# Mutating a minibinder against type III pantothenate kinase

The target is type III pantothenate kinase from Pseudomonadota: MILVVDIGNTRIKWAFVSGRGLIDPGEAVHERTPGAALESLAKAAPGRPDRVVAVNVAGKDFVSAFTEMVERRWDLAPEFVNTGRQGHGVRCAYADPSRMGSDRWVALIAGFRLAAGAACVIDAGTAVTLDAVDSGGRHLGGLILAGPRVIAAALDRHTSGIGETRGHSRPARGAAVLGSSTDEAVAKGAMLGLAGALDRAMSAVTGELDEQPAVYLTGGDATTLAPWLEIPCEHRPYLVLEGLGSIAGALDLRPPGR

The starting binder is: MVVNQSMLSFLLALMKGLIAAARRRRGGRGDDDDLRWLETYAAQLERLLVNMRRRAASGDDDDDDRARVYISDRPYQRILRIAERYRARRR

Predicted structure:
Amino acid sequence: MILVVDIGNTRIKWAFVSGRGLIDPGEAVHERTPGAALESLAKAAPGRPDRVVAVNVAGKDFVSAFTEMVERRWDLAPEFVNTGRQGHGVRCAYADPSRMGSDRWVALIAGFRLAAGAACVIDAGTAVTLDAVDSGGRHLGGLILAGPRVIAAALDRHTSGIGETRGHSRPARGAAVLGSSTDEAVAKGAMLGLAGALDRAMSAVTGELDEQPAVYLTGGDATTLAPWLEIPCEHRPYLVLEGLGSIAGALDLRPPGR
Amino acid sequence: MVVNQSMLSFLLALMKGLIAAARRRRGGRGDDDDLRWLETYAAQLERLLVNMRRRAASGDDDDDDRARVYISDRPYQRILRIAERYRARRR
């Protein structure tokens, strides 16, 4: 059994992988306290994994603590997946692949395999990202947008009278497009702006692809953003972990016959 | 809204019927815009449905990790409005 770990900037996510899928997926907030998050992961483990495969965008201190915990507890060295020039059927668009976040790279590989063809991946996290790959595995590049909390925080810092909206509103895509309070105006504006940008980007990207892409949606804000999108998306809440399992050879994401 | 494979199949069948009907009835600016939109949206849905069907047939999808498709209300309501406009014209 393989342990897959997604070490993000604010959260760590993990699961065990069998040939049938992810087992006991979990997550913890880690921001400034790697010890508590790592202890949560260690307690969730049903036994010693054969391998630990991870992606990291959280910097050196968290990676060092994670590596020490894995070595001490299981006598294993974690295997880190990094963005490369090419790999797993995908060719990176970045001139310097090391500048593309490894979480985006892993998610794109997962999307490509799930689609068995052209794919787009939207990760609705702290930042909202979009990456596209054609049916031959050529990464077309991507977009990075501010997520709803980042937008609200920026408005709070740069305008008076907005400071109370952060972290409280989750606007439903209701009948009314416009808000009738400052809180509603900020929340609906953030969602409509993000969804509009993504819908427009998808129209342009689809025109550049060799076939209609399958669109995958992931990230902590996926369920909040999805009602605002006009494009239909398949929601995969653990897409990065699925990608790590697939890269490790423990999970087959491709549909039969392709 | 979140839809399962059966609902998605139903919507796609409805949209394909509307596309066929719209192609027979070419005219007016509204008809061309609706046809173009229908063709685009149906292609997007079909792309997801094909892979969902392949995975279900293989038995690779386990219960706990079941993928879900989001369809927002605005595209759904547009399909209904096109269908109603088209029914009125057949009279």

All structures and binding effects described here are inferred by computation, not observed in experiments.

## Helix 2, strand 2 and the loop between them

The first mutation, D62T, replaces a binder loop aspartate that has no steady contact with the target. One would expect this mutant to bind about as tightly as the starting design, which remains the incumbent, the best design so far. Thr62 only grazes the target's Arg20, Gly21, Leu22 and Arg236, apparently too lightly to matter.

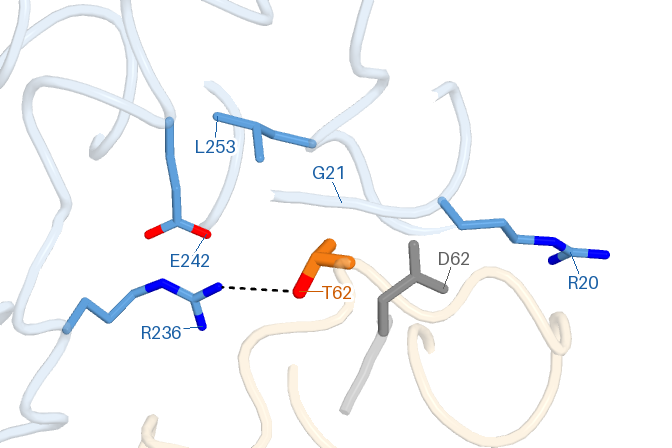
D62T near the target's Arg20, Gly21 and Arg236, with the old binder laid onto the new pose, the old side chain gray, the new one orange and target residues blue. These views use one predicted model apiece and draw its polar contacts as dashes; the text goes by what most predictions agree on, which may be fewer bonds.

S58A changes a serine in the binder's helix 2 that rests against the target's Pro256. The mutant's predicted hold on the target is stronger, and it becomes the incumbent. Ala58 keeps the contact, and the backbone of the binder's Gly59 gains a hydrogen bond to the target's Arg20, although the binder's Arg55 loses one to the backbone of target Leu114. Alanine favors helices and plausibly suits a nonpolar proline ring better than a hydroxyl does.

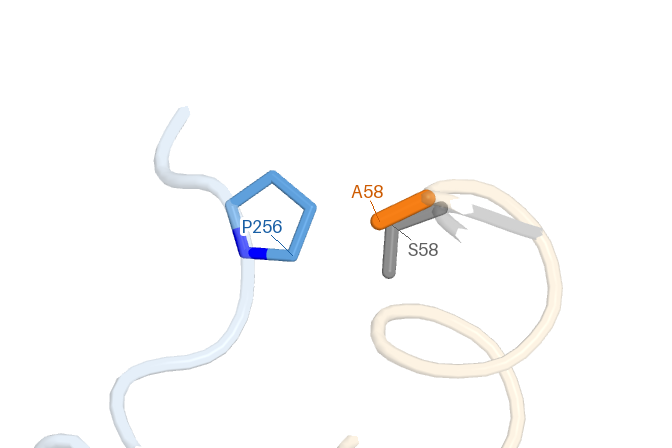
S58A beside the target's Pro256.

R68T alters strand 2, where the binder's Arg68 forms a backbone-to-backbone hydrogen bond with the target's His235. Introduced into the incumbent, it produces a predicted loss in binding and is dropped. Thr68 keeps that bond, but contacts shift elsewhere: the binder's Arg55 loses the target's Leu253 and Pro255 while gaining a salt bridge to Glu234. These shifts do not clearly explain the loss.

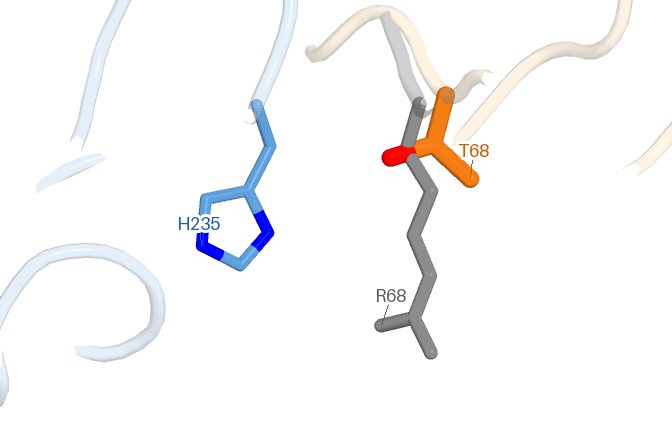
R68T beside the target's His235.

D60I replaces another loop aspartate with no steady target contact. Next to the incumbent, this mutant is predicted to bind better, and it takes over. Ile60 lightly touches the target's Arg20 and the stretch from Asp252 to Pro256, while the binder's Asp61 gains a salt bridge to target Arg236. The Gly59 hydrogen bond disappears. A nonpolar side chain probably suits the target's Leu253 and Pro255 better than a carboxylate does.

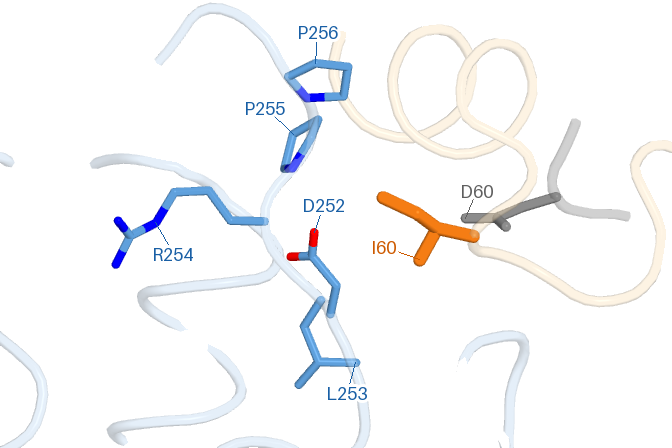
D60I beside the target's Asp252 through Pro256.

I60A shortens the side chain that makes those light contacts. In the model, binding deteriorates, so Ile60 stays. Ala60 has no steady contact, and the Asp61 salt bridge is lost. Removing the aspartate's charge thus seems insufficient: the position probably also needs enough bulk to reach the target.

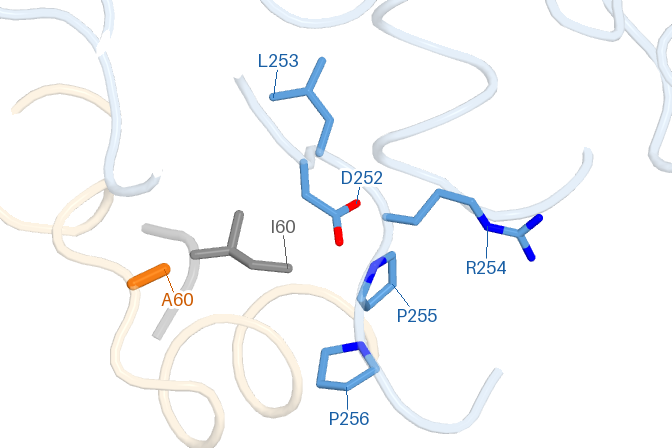
I60A beside the target's Asp252 through Pro256.

## Charged side chains on the helices and strand 2

D73R reverses the charge of a helix 3 residue that makes no steady target contact. One would expect the mutant to bind about as tightly as the incumbent, and it is not kept. Arg73 merely brushes the target's Gly174, so charge seems to matter little at this peripheral position.

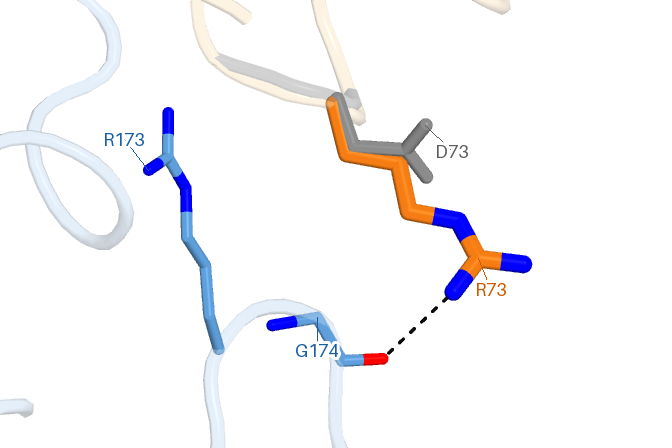
D73R near the target's Arg173 and Gly174.

R54K changes a helix 2 arginine that lies against the target's Pro255 and Arg258, the latter a like charge. The computed hold on the target is essentially unchanged, and the incumbent stands. Lys54 keeps the Pro255 contact but no longer meets Arg258. Losing some packing may offset the relief from repulsion.

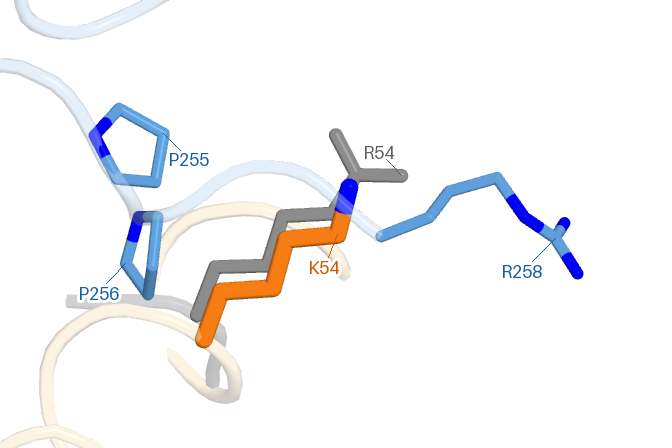
R54K beside the target's Pro255, Pro256 and Arg258.

R55G removes a helix 2 side chain with several roles. The binder's Arg55 hydrogen-bonds to the backbone of the target's Leu114, lies against Leu114 and Pro255, and forms a salt bridge with Glu234, though it also sits near the positive Arg236. The mutation produces a predicted loss in binding and is discarded. Gly55 makes no steady contact, and a new hydrogen bond from the binder's Asn51 to target Tyr216 apparently cannot compensate. Glycine may also loosen the helix.

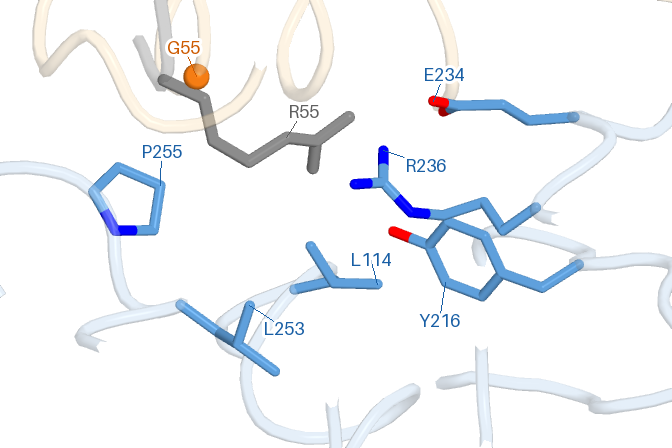
R55G with the target's Leu114, Glu234, Arg236 and Pro255.

R68I returns to strand 2. In the current incumbent, Arg68 supplements its backbone bond to the target's His235 with packing and a salt bridge to Glu234, while lying near Arg236. The mutant is predicted to bind about equally well, so Arg68 stays. Ile68 retains only the backbone bond. The lost attraction and lost repulsion may roughly cancel, although that leaves unexplained why threonine fared worse in an earlier incumbent.

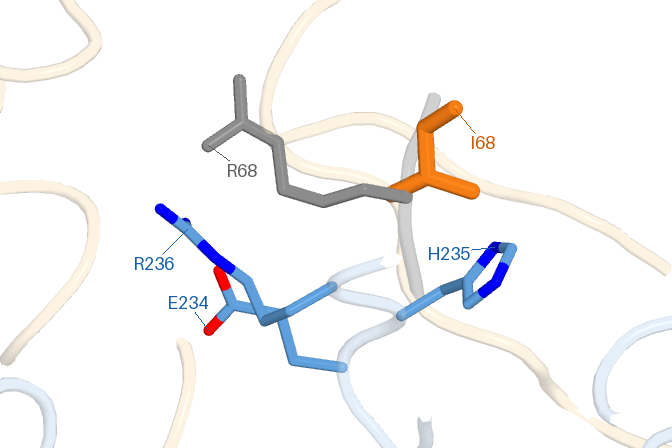
R68I beside the target's Glu234, His235 and Arg236.

## Along helix 2

A58P replaces the binder alanine that touches the target's Pro256. Predicted binding deteriorates sharply, and Ala58 is retained. Pro58 has no steady target contact, and the binder's Arg55 loses its contact with target Pro255. Proline lacks the backbone hydrogen that a helix uses for bonding, so it probably distorts this end of helix 2.

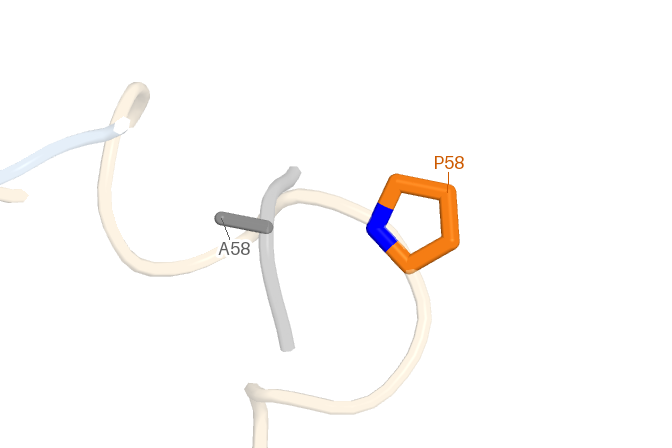
A58P, with the old binder laid onto the new pose and no target residue close enough to be drawn.

M52F substitutes an aromatic ring for a methionine lying against the target's Glu234. One would expect this mutant to bind more weakly than the incumbent, and it is set aside. Phe52 makes no steady target contact. A flexible methionine can probably follow the glutamate's carbon chain where a rigid ring cannot.

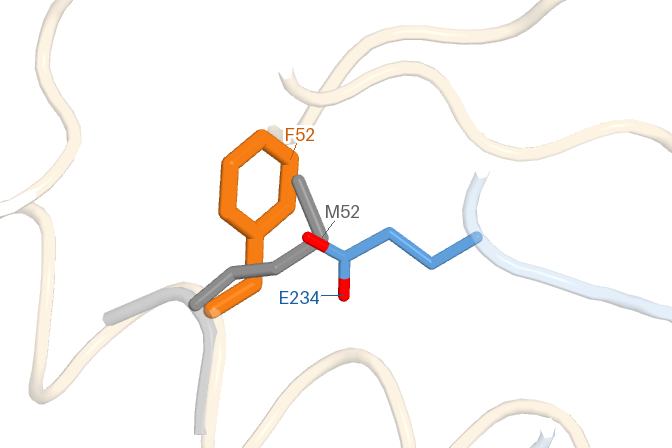
M52F beside the target's Glu234.

Y41T exchanges a tyrosine resting on the target's Pro232 for a smaller, branched residue. The binder's modelled hold is weaker, so Tyr41 remains. Thr41 scarcely reaches Pro232, and the binder's Gln44 loses contact with it too, despite new packing by Ala43 and Leu48 elsewhere. Aromatic rings stack well against proline, and threonine probably leaves this one poorly covered.

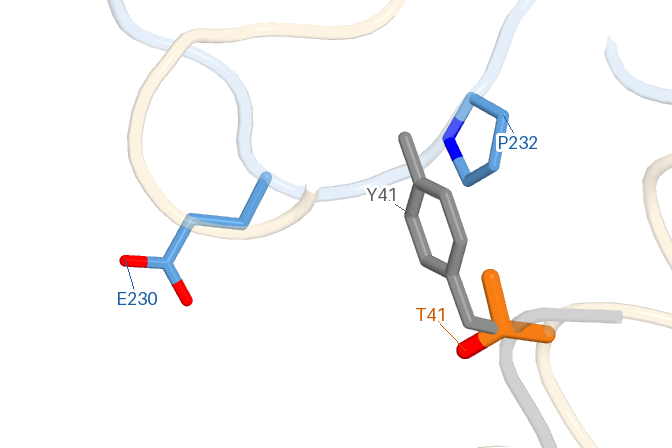
Y41T near the target's Glu230 and Pro232.

R47T replaces a well-connected arginine. The binder's Arg47 hydrogen-bonds to the backbone of the target's Ala115, Ala118 and Gln212, forms a salt bridge with Glu211, lies along Gln212 to Ala214 and sits near the positive Arg258. Introduced into the incumbent, the mutation produces a predicted gain in binding and is carried forward.

Thr47 keeps the Gln212 backbone bond and the packing against Gln212 and Ala214. The binder's Asn51 moves its hydrogen bond from target Ala115 to Ala116, and both Asn51 and Arg54 now rest against Ala116. The shorter side chain may let the helix settle differently while avoiding repulsion from Arg258. A longer list of contacts does not necessarily mean a better fit.

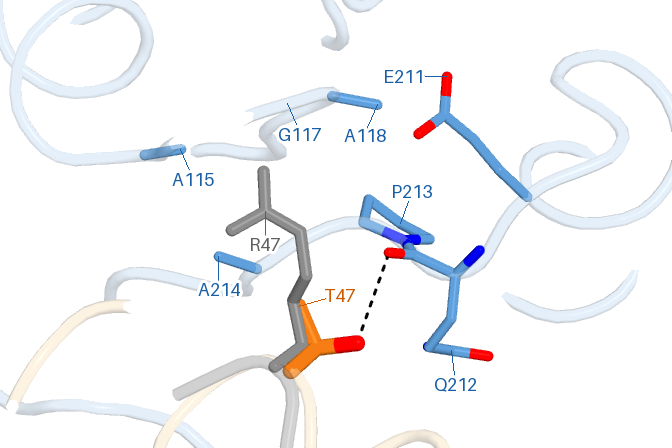
R47T with the target's Ala115, Ala118 and Glu211 through Ala214.

R54I changes the binder arginine that now touches the target's Ala116 and Pro255. Next to the incumbent, the mutant is predicted to bind equally well, and it is not adopted. Ile54 keeps only the Pro255 contact. Since lysine was also tolerated, a carbon-rich side chain against this proline seems sufficient, with or without charge.

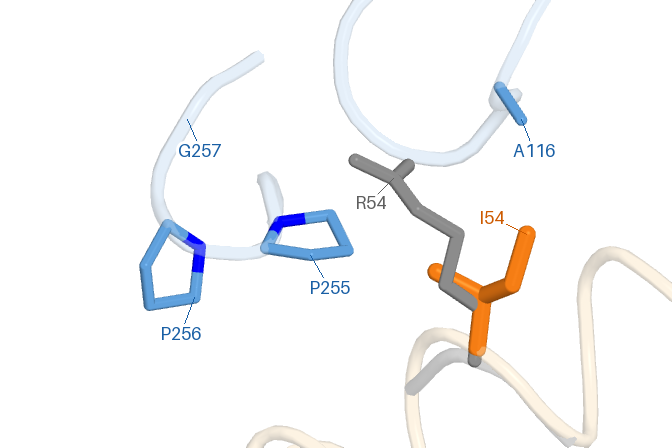
R54I beside the target's Ala116 and Pro255.

L45F enlarges another binder residue that touches the target's Pro232. Computed binding deteriorates, and Leu45 stays. Phe45 still meets Pro232, so the contacts do not explain the result. The ring may fit poorly in a space shared with the binder's Tyr41, Gln44 and Leu48.

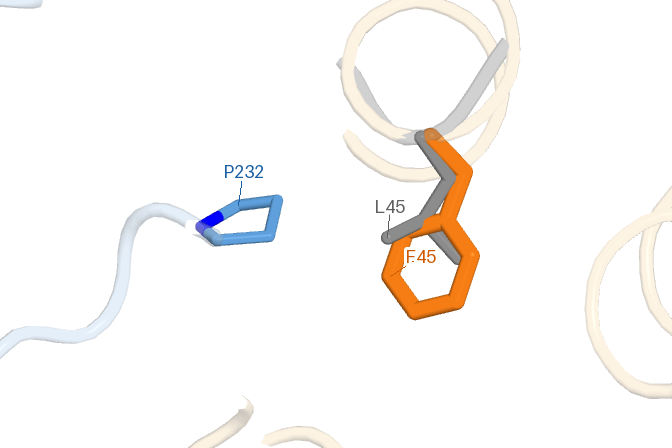
L45F beside the target's Pro232.

## The loop and strand 2

I60Y replaces the loop isoleucine, which in this incumbent rests against the target's Asp252, Leu253 and Pro255. One would expect the mutant to bind about as tightly, so Ile60 is kept. Tyr60 retains Leu253, reaches Arg20, Gly21 and Leu251, and hydrogen-bonds to Glu242. Meanwhile, the binder's Asn51 and Arg54 lose their contacts with target Ala116. The gains and losses seem to balance, consistent with a position that needs bulk but accepts different shapes.

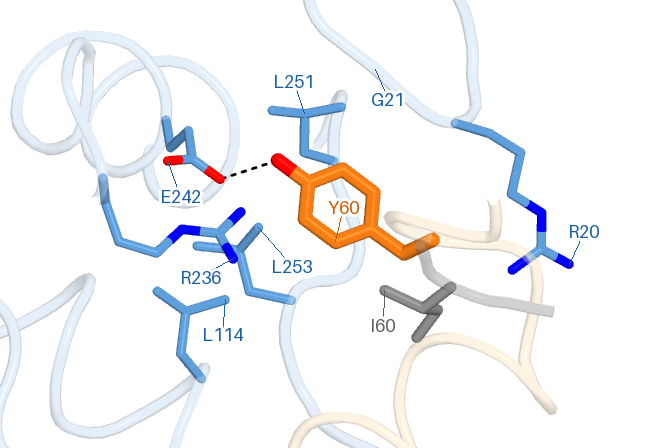
I60Y with the target's Arg20, Gly21, Glu242, Leu251 and Leu253.

R68S shortens the strand 2 arginine, which touches the target's Glu234, sits near Arg236 and pairs with the His235 backbone. The predicted hold is essentially unchanged, and the incumbent stands. Ser68 preserves only the backbone bond, as threonine and isoleucine did. Strand pairing thus appears to be this position's main role, though it cannot account for the loss with threonine.

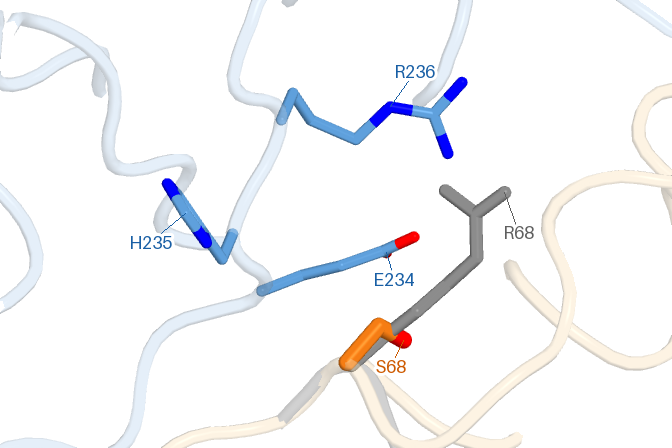
R68S beside the target's Glu234, His235 and Arg236.

## The whole interface

The best design carries S58A, D60I and R47T. It is predicted to bind far better than the starting design, with a confidently modelled interface.

Its sequence is: MVVNQSMLSFLLALMKGLIAAARRRRGGRGDDDDLRWLETYAAQLETLLVNMRRRAAAGIDDDDDRARVYISDRPYQRILRIAERYRARRR

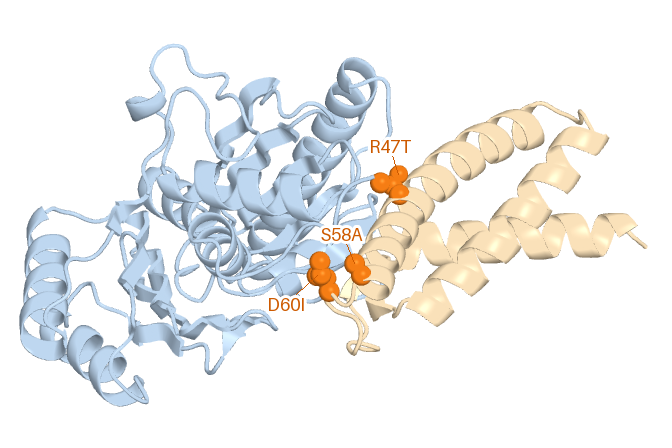
The final complex, with the target pale blue, the binder pale orange and side chains that differ from the start shown as orange spheres.

The predictions favor a binder that lays a helix across the target's Pro232 and Ala214 and pairs a strand with the backbone of Cys233 and His235. On the helix, Tyr41, Gln44, Leu45 and Leu48 cover the proline, with an aromatic ring preferred at 41 and leucine at 45. Farther along, the models favor a short threonine at 47, a flexible methionine at 52, a small alanine at 58, and an arginine at 55 that reaches the target's Leu114 and Glu234. Loop position 60 does best with a bulky, largely nonpolar side chain against target Leu253.

The binder's Tyr70 pairs with target Cys233 and lies against Leu217, Thr223, Ala226 and His235. Its Asp61 and Arg74 form salt bridges with the target's Arg236 and Glu230, respectively. None of these binder residues was mutated, so their importance is inferred from structure alone.

Binder positions 54, 62 and 73 tolerate the substitutions tried, as does 68 except for threonine. The predictions disfavor proline at 58, glycine at 55, phenylalanine at 45 or 52, and small side chains at 41 or 60.